Researcher: The target is a thioredoxin domain-containing protein from Hexamita inflata: MLSLLVSFQLVADLTQTLPKHMSKNKPLFVSYVTRWSLESRPLQDQFDILERQLGHSKIRIAKVLCDVNPEICMEHDVPYFPHIVLYQPGQLPKIYKGQMTAELMQEWLKTNLK

The starting binder is a nanobody: QVQLQESGGGLVQAGGSLKLSCTASGLIFSRYIMGWFRQIARKKREFVASISPGDGTTNYLDSVKGRFIISRDDAKNTLYLQMNSLKPEDTAVYYCAAARIDPSSSTGRLTVYWGQGTQVTVSS

Here is the predicted structure of the unmutated complex.
Amino acid sequence: MLSLLVSFQLVADLTQTLPKHMSKNKPLFVSYVTRWSLESRPLQDQFDILERQLGHSKIRIAKVLCDVNPEICMEHDVPYFPHIVLYQPGQLPKIYKGQMTAELMQEWLKTNLK
Amino acid sequence: QVQLQESGGGLVQAGGSLKLSCTASGLIFSRYIMGWFRQIARKKREFVASISPGDGTTNYLDSVKGRFIISRDDAKNTLYLQMNSLKPEDTAVYYCAAARIDPSSSTGRLTVYWGQGTQVTVSS
């Protein structure tokens, strides 16, 4: 279990910094959540698995806490939680509407990343 | 049903001031986060200012901080934005917004209502 402590690649919390990361030339896969929905352990576990499997060298896996910063979620037209969106430079946002498993999200990303 | 109506926009010279108002109907105003957003032509809508229900905590876009003052009058169901020291960069359509996270759902829902917008034009 020491290796889990050394492997500290965590889902980025962009609640206060999302605008800065939106201006970078890197794809961003964002889960808009509240602390209630994030506290549903299966959802958090799936995001952690996805981060470990994809890493952040090619795409950034992130979360935004809309109960902490509702203004940013209003700005991005977030209607419900969880709400999961792929942002890519020069493309319209793509909403993930599949089952909330790391496997299915990864397969969807393989199809939708350019 | 829910309506948000902005007023007070117009044409003003740089350095001038405007006060925007937004009246709300069809919602319990005192329960909503109220805010102003703006949209410069063909750009995405950006946050300008917000004021929380209850304690009245305010937040501002960095570029307007110290020049713009958001306030709310819950008795009149009215949101205000006092805009001072206006710059040409402030030219935009300004939108009133009301938002609430519904605590009754296990997944949660962010309910947002938008006004129709009011044009502010700052000439140099």

Where do they meet?

Modeller: At the target's helix around P70 to E75 and the loops carrying W36, D67 and F81. Binder I33, S50 and several framework residues face the helix, while CDR3 supplies I101 and L110, both against target F81. Numbering is sequential along each chain, not an antibody scheme. All structures and binding effects here, however plausible, are computed rather than measured.

Researcher: Which direction does binding move with I33L?

Modeller: Upward, by prediction, making this the best design so far. In CDR1, isoleucine rests on target P70; leucine also reaches E71, perhaps because it branches farther from the backbone.

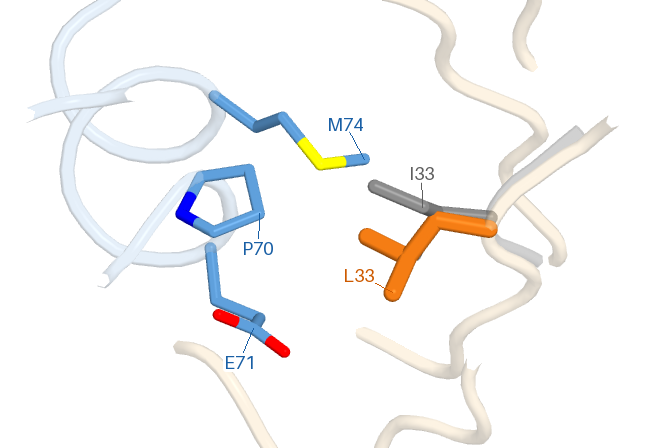
I33L beside target P70, E71 and M74, with the old side chain gray, the new orange and the target blue. These views use one predicted model apiece and draw its polar contacts as dashes; the text goes by what most predictions agree on, which may be fewer bonds.

Researcher: Is adding I101F something I'd regret?

Modeller: Not really; predicted binding is about unchanged, so I101 stays. The ring keeps target W36, D67 and F81 and trades T34 for C66 and P70, while binder L110 loses target M74. Gains and losses may cancel.

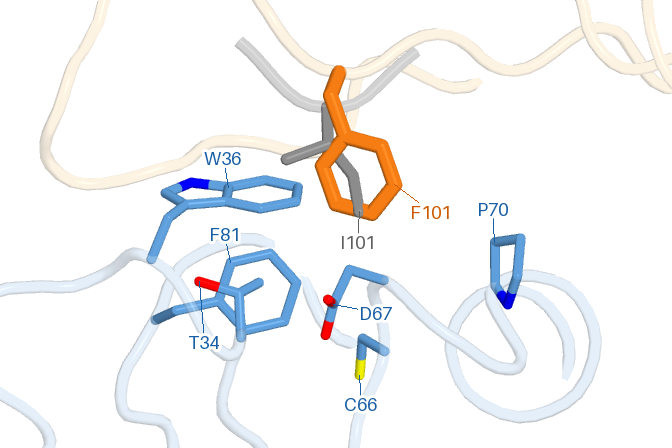
I101F among target W36, C66, P70 and F81.

Researcher: Does L33K with I101L make a better or a worse binder?

Modeller: A far worse one, computationally, with no reliable placement. Lysine puts a charge by target P70, and leucine reshapes the contact with W36 and F81. Either could be responsible.

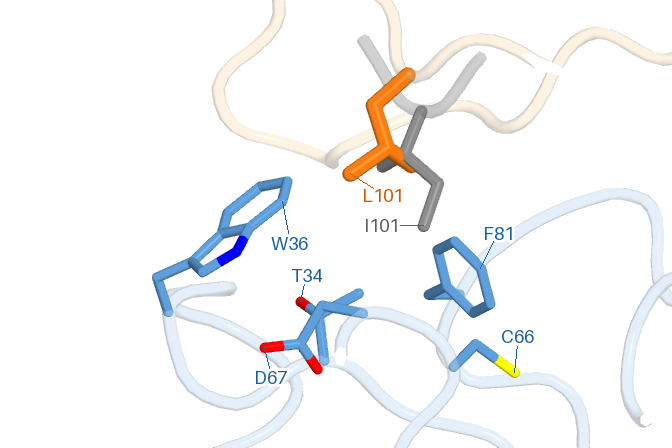
I101L laid onto the earlier pose, near target W36 and F81.

Researcher: With L33V, would the complex be more or less stable?

Modeller: Much less stable, in prediction, and its arrangement is uncertain. Valine is still hydrophobic, but probably too short to cover target P70 and E71 as leucine does.

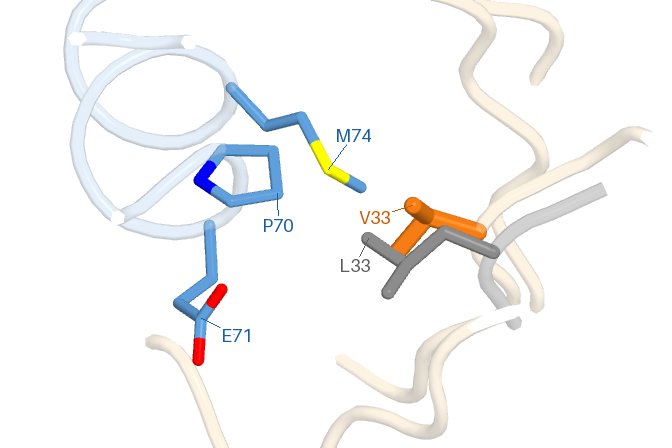
L33V beside target P70, E71 and M74.

Researcher: Sort L110V: stronger binder, weaker binder, or no change.

Modeller: Predicted far weaker, without a clear binding mode. Leucine lies against target C73, M74 and F81, its backbone hydrogen-bonded to that of P79. Valine may underfill this hydrophobic patch.

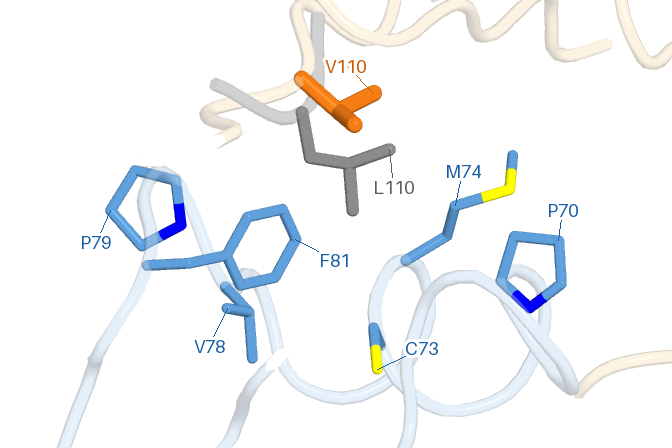
L110V laid onto the earlier pose, near target C73, M74 and F81.

Researcher: Which way does binding go with S106T?

Modeller: It stays about flat in the prediction, so serine remains. This CDR3 residue goes from grazing target S37 to grazing L38 and E39, and binder I101 loses target T34. The extra methyl seems to find little to hold.

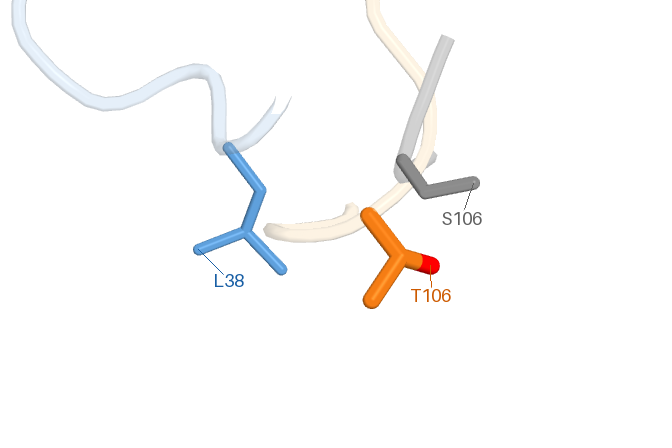
S106T beside target L38.

Researcher: Would I regret ordering N59Y?

Modeller: Probably; predicted binding gets much worse, and no dependable complex emerges. This CDR2 asparagine only brushes target E71, so its contacts don't explain the loss.

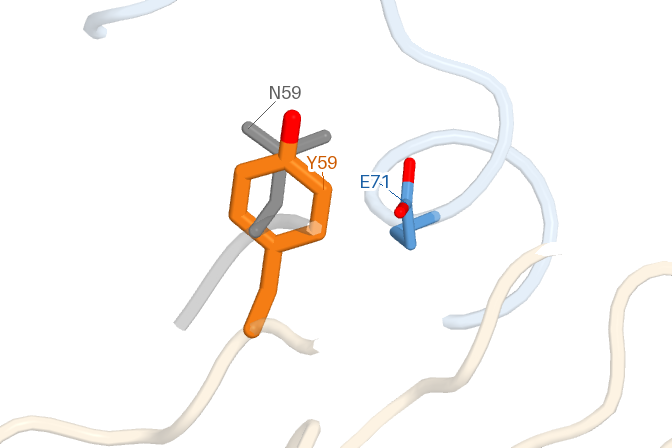
N59Y beside target E71.

Researcher: Is the binder better or worse with T107D?

Modeller: Far worse, as modelled, with its position unresolved. The CDR3 threonine makes a backbone hydrogen bond to target F81. Aspartate brings negative charge near target E39, and repulsion might displace the loop.

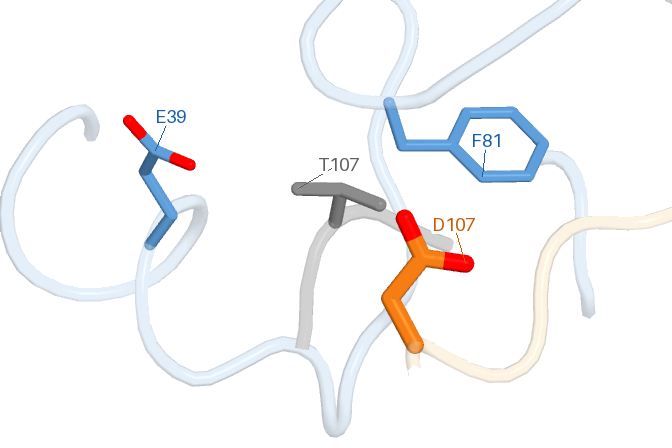
T107D laid onto the earlier pose, near target E39 and F81.

Researcher: Would L110I make the complex more or less stable?

Modeller: Much less stable is the expectation, with no convincing fit. Isoleucine matches leucine in size, so the surface formed by target C73, M74 and F81 appears sensitive to where the side chain branches.

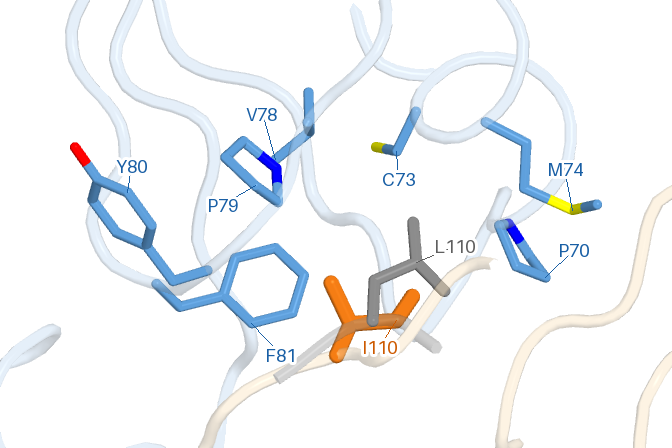
L110I among target C73, M74, P79 and F81.

Researcher: Which bin takes S106Y: stronger, weaker, or no change?

Modeller: No real predicted change, so it isn't kept. Serine skims target S37, and tyrosine only skims S37 and F81, suggesting the ring stays largely exposed.

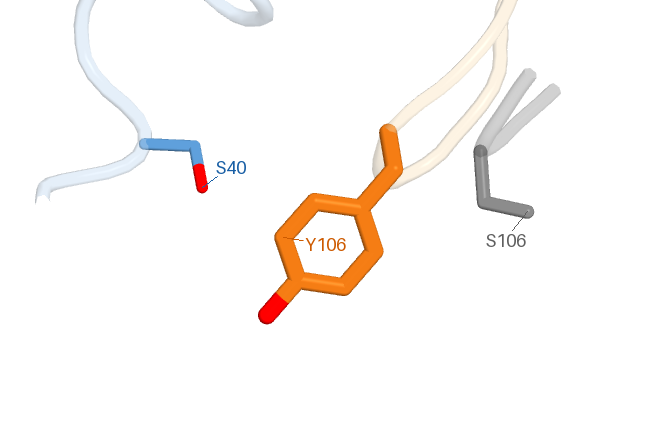
S106Y beside target S40.

Researcher: Where does binding move with L33N and S50G?

Modeller: Sharply downward, by prediction, leaving no trustworthy placement. Asparagine makes the contact with target P70 polar, while glycine removes the CDR2 hydroxyl that hydrogen-bonds to target E71. Their effects can't be separated.

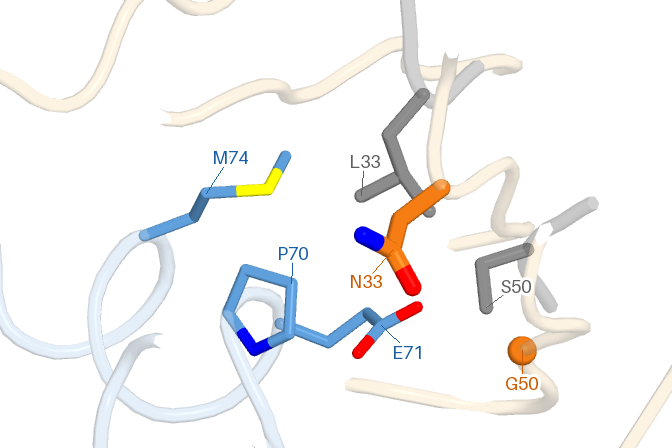
L33N and S50G near target P70, E71 and M74.

Researcher: Is I101L with L110R an order I'd regret?

Modeller: Probably; expected binding is far worse, and the geometry is unclear. Arginine brings charge to the hydrophobic patch at target C73, M74 and F81, a plausible cost, though losing isoleucine's fit against target W36 could contribute.

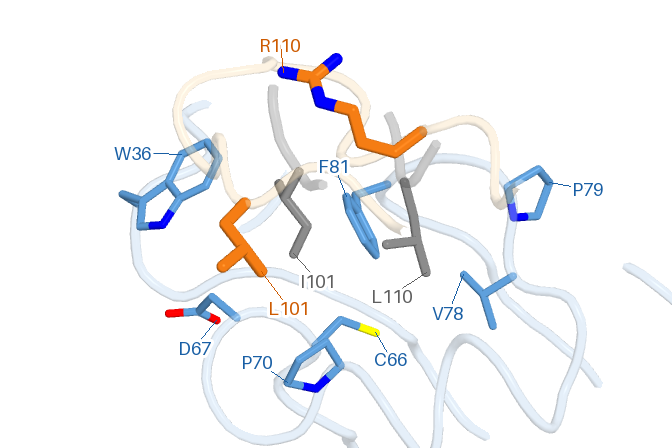
I101L and L110R laid onto the earlier pose, near target W36, P79 and F81.

Researcher: Could you assess whether L110Y gives a better or a worse binder?

Modeller: A much worse one, in the prediction, lacking a settled orientation. Tyrosine's rigid ring may be too bulky for leucine's place between target C73, M74 and F81.

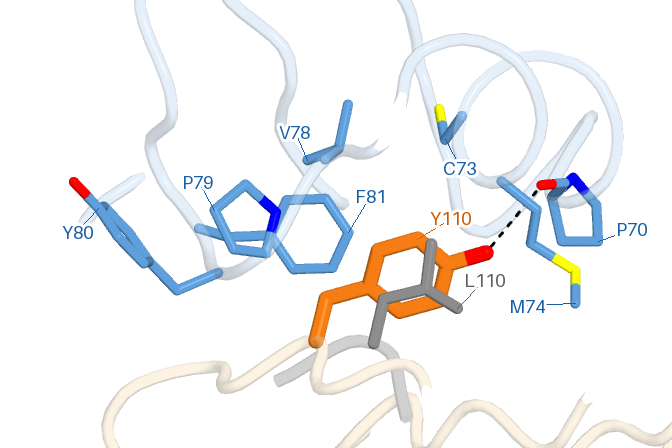
L110Y among target C73, M74 and F81.

Researcher: If S50D and L110I went in, would stability rise or fall?

Modeller: It is predicted to fall steeply, with no credible docking. L110I alone already does that. Aspartate might also repel target E71, serine's hydrogen-bond partner, but this design can't show it.

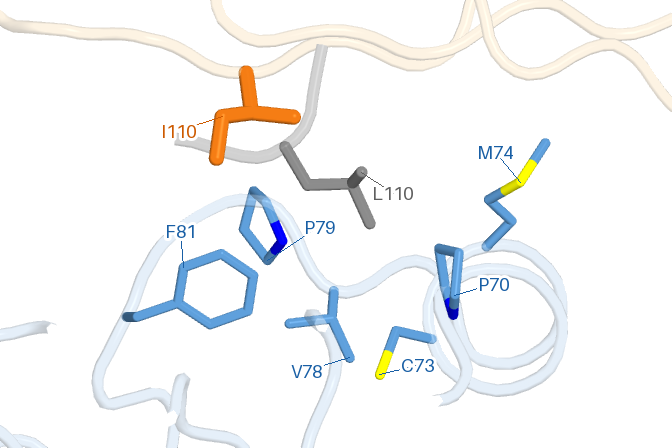
L110I laid onto the earlier pose, near target C73, M74 and F81.

Researcher: Sort L33V with L110Y: stronger, weaker, or unchanged.

Modeller: Far weaker, as computed, with no well-defined complex. Each mutation is damaging alone, and shrinking the side chain at target P70 apparently doesn't compensate for enlarging the one at target C73 and F81.

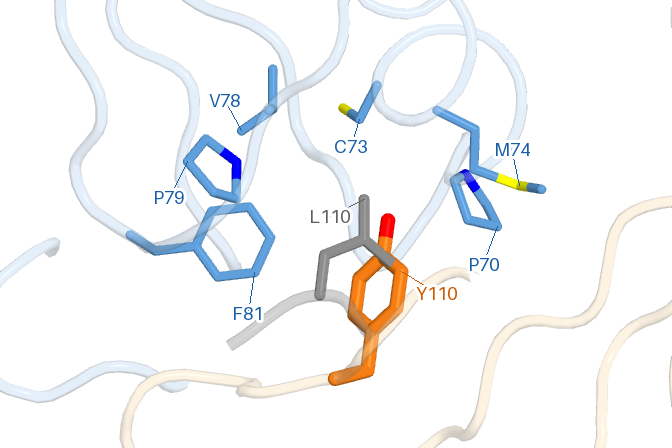
L110Y laid onto the earlier pose, near target P70, C73 and F81.

Researcher: Which direction does binding take with P103R and T107S?

Modeller: Upward, by prediction, so both CDR3 mutations join L33 in the best design so far. Proline has no steady contact, whereas arginine lies against target W36, possibly pairing its charge with the aromatic ring. Serine only brushes target F81, losing threonine's backbone hydrogen bond, and binder I101 loses target T34. Neither mutation is tried alone, so the credit belongs to the pair.

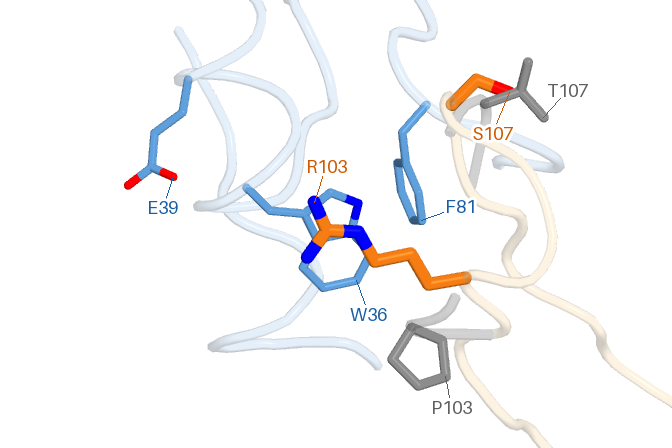
P103R and T107S near target W36, E39 and F81.

Researcher: Would I regret adding I101F to that design?

Modeller: No, predicted binding improves, and it becomes the best design so far. Phenylalanine keeps target W36, D67 and F81 and adds C66 and P70. Binder L110 again loses target M74, but binder R109 now meets target Y80. That gain, with no T34 contact left to lose, may explain why a previously neutral mutation helps.

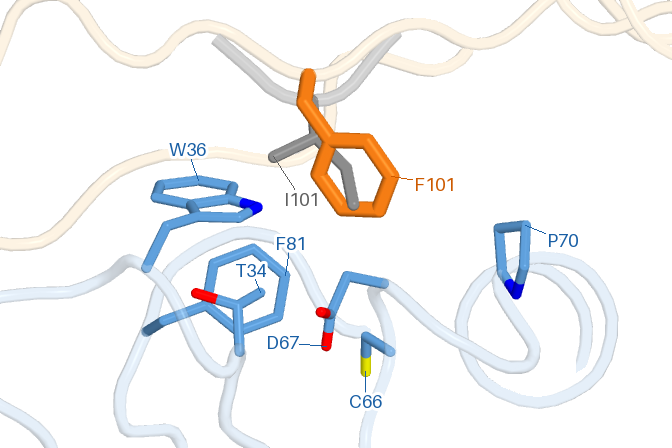
I101F among target W36, C66, D67, P70 and F81.

Researcher: From there, do F101I and L110F make a better or a worse binder?

Modeller: A far worse one, as modelled. F110 keeps leucine's contacts and spreads onto target P70, M74, V78 and P79, while I101 gives up target C66 and P70. Backbone hydrogen bonds from binder F47 to target E75 and binder S106 to target L38 vanish, as does binder R109's contact with target Y80. The reversion undoes a gain, and the ring at 110 may also push the binder out of position.

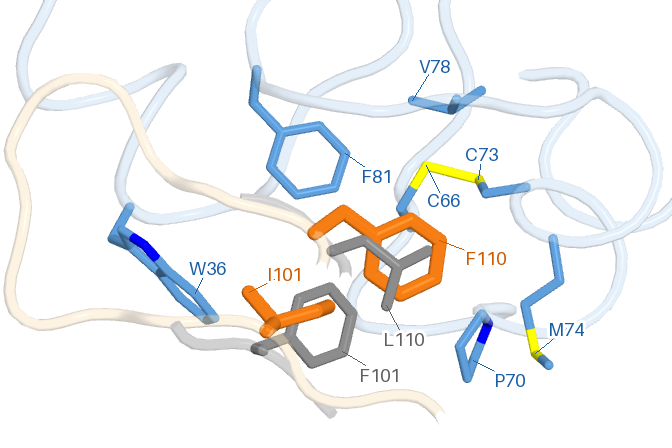
F101I and L110F among target W36, P70, M74 and F81.

Researcher: Which design is best overall?

Modeller: The one carrying I33L, I101F, P103R and T107S, with a confidently modelled interface and far better predicted binding than the start: QVQLQESGGGLVQAGGSLKLSCTASGLIFSRYLMGWFRQIARKKREFVASISPGDGTTNYLDSVKGRFIISRDDAKNTLYLQMNSLKPEDTAVYYCAAARFDRSSSSGRLTVYWGQGTQVTVSS

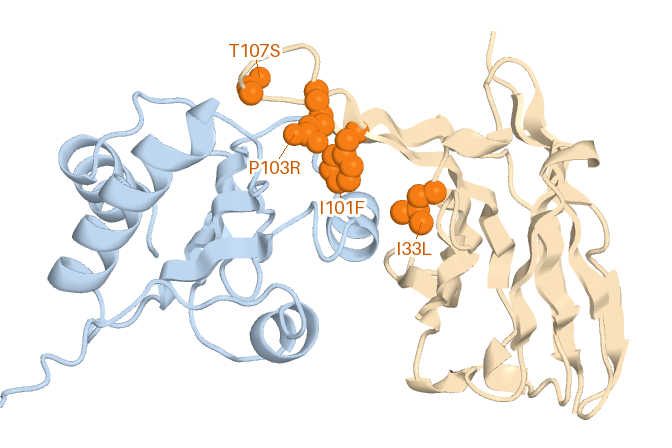
The final complex, target pale blue and binder pale orange, with side chains changed from the start as orange spheres.

Researcher: What does this target want from a binder?

Modeller: The predictions favor precisely shaped hydrophobic side chains: leucine at 110 against target C73 and F81, leucine at 33 on target P70, and phenylalanine at 101 spanning target W36 to P70 and F81. That ring helps when accompanied by binder S107 and R103, the latter lying on target W36.

They also favor keeping the supporting contacts: binder S50 hydrogen-bonded to target E71, binder F37, F47, A99 and V112 along the helix, and the backbones of binder G108 and L110 paired with target F81 and P79. Binder position 106 tolerates threonine or tyrosine where tried, without gain.

They argue against replacing binder L110, even with isoleucine, and against valine at 33, tyrosine at 59 or aspartate at 107. Polar residues at 33 and replacements for S50 also look unfavorable, though they appear only alongside other mutations.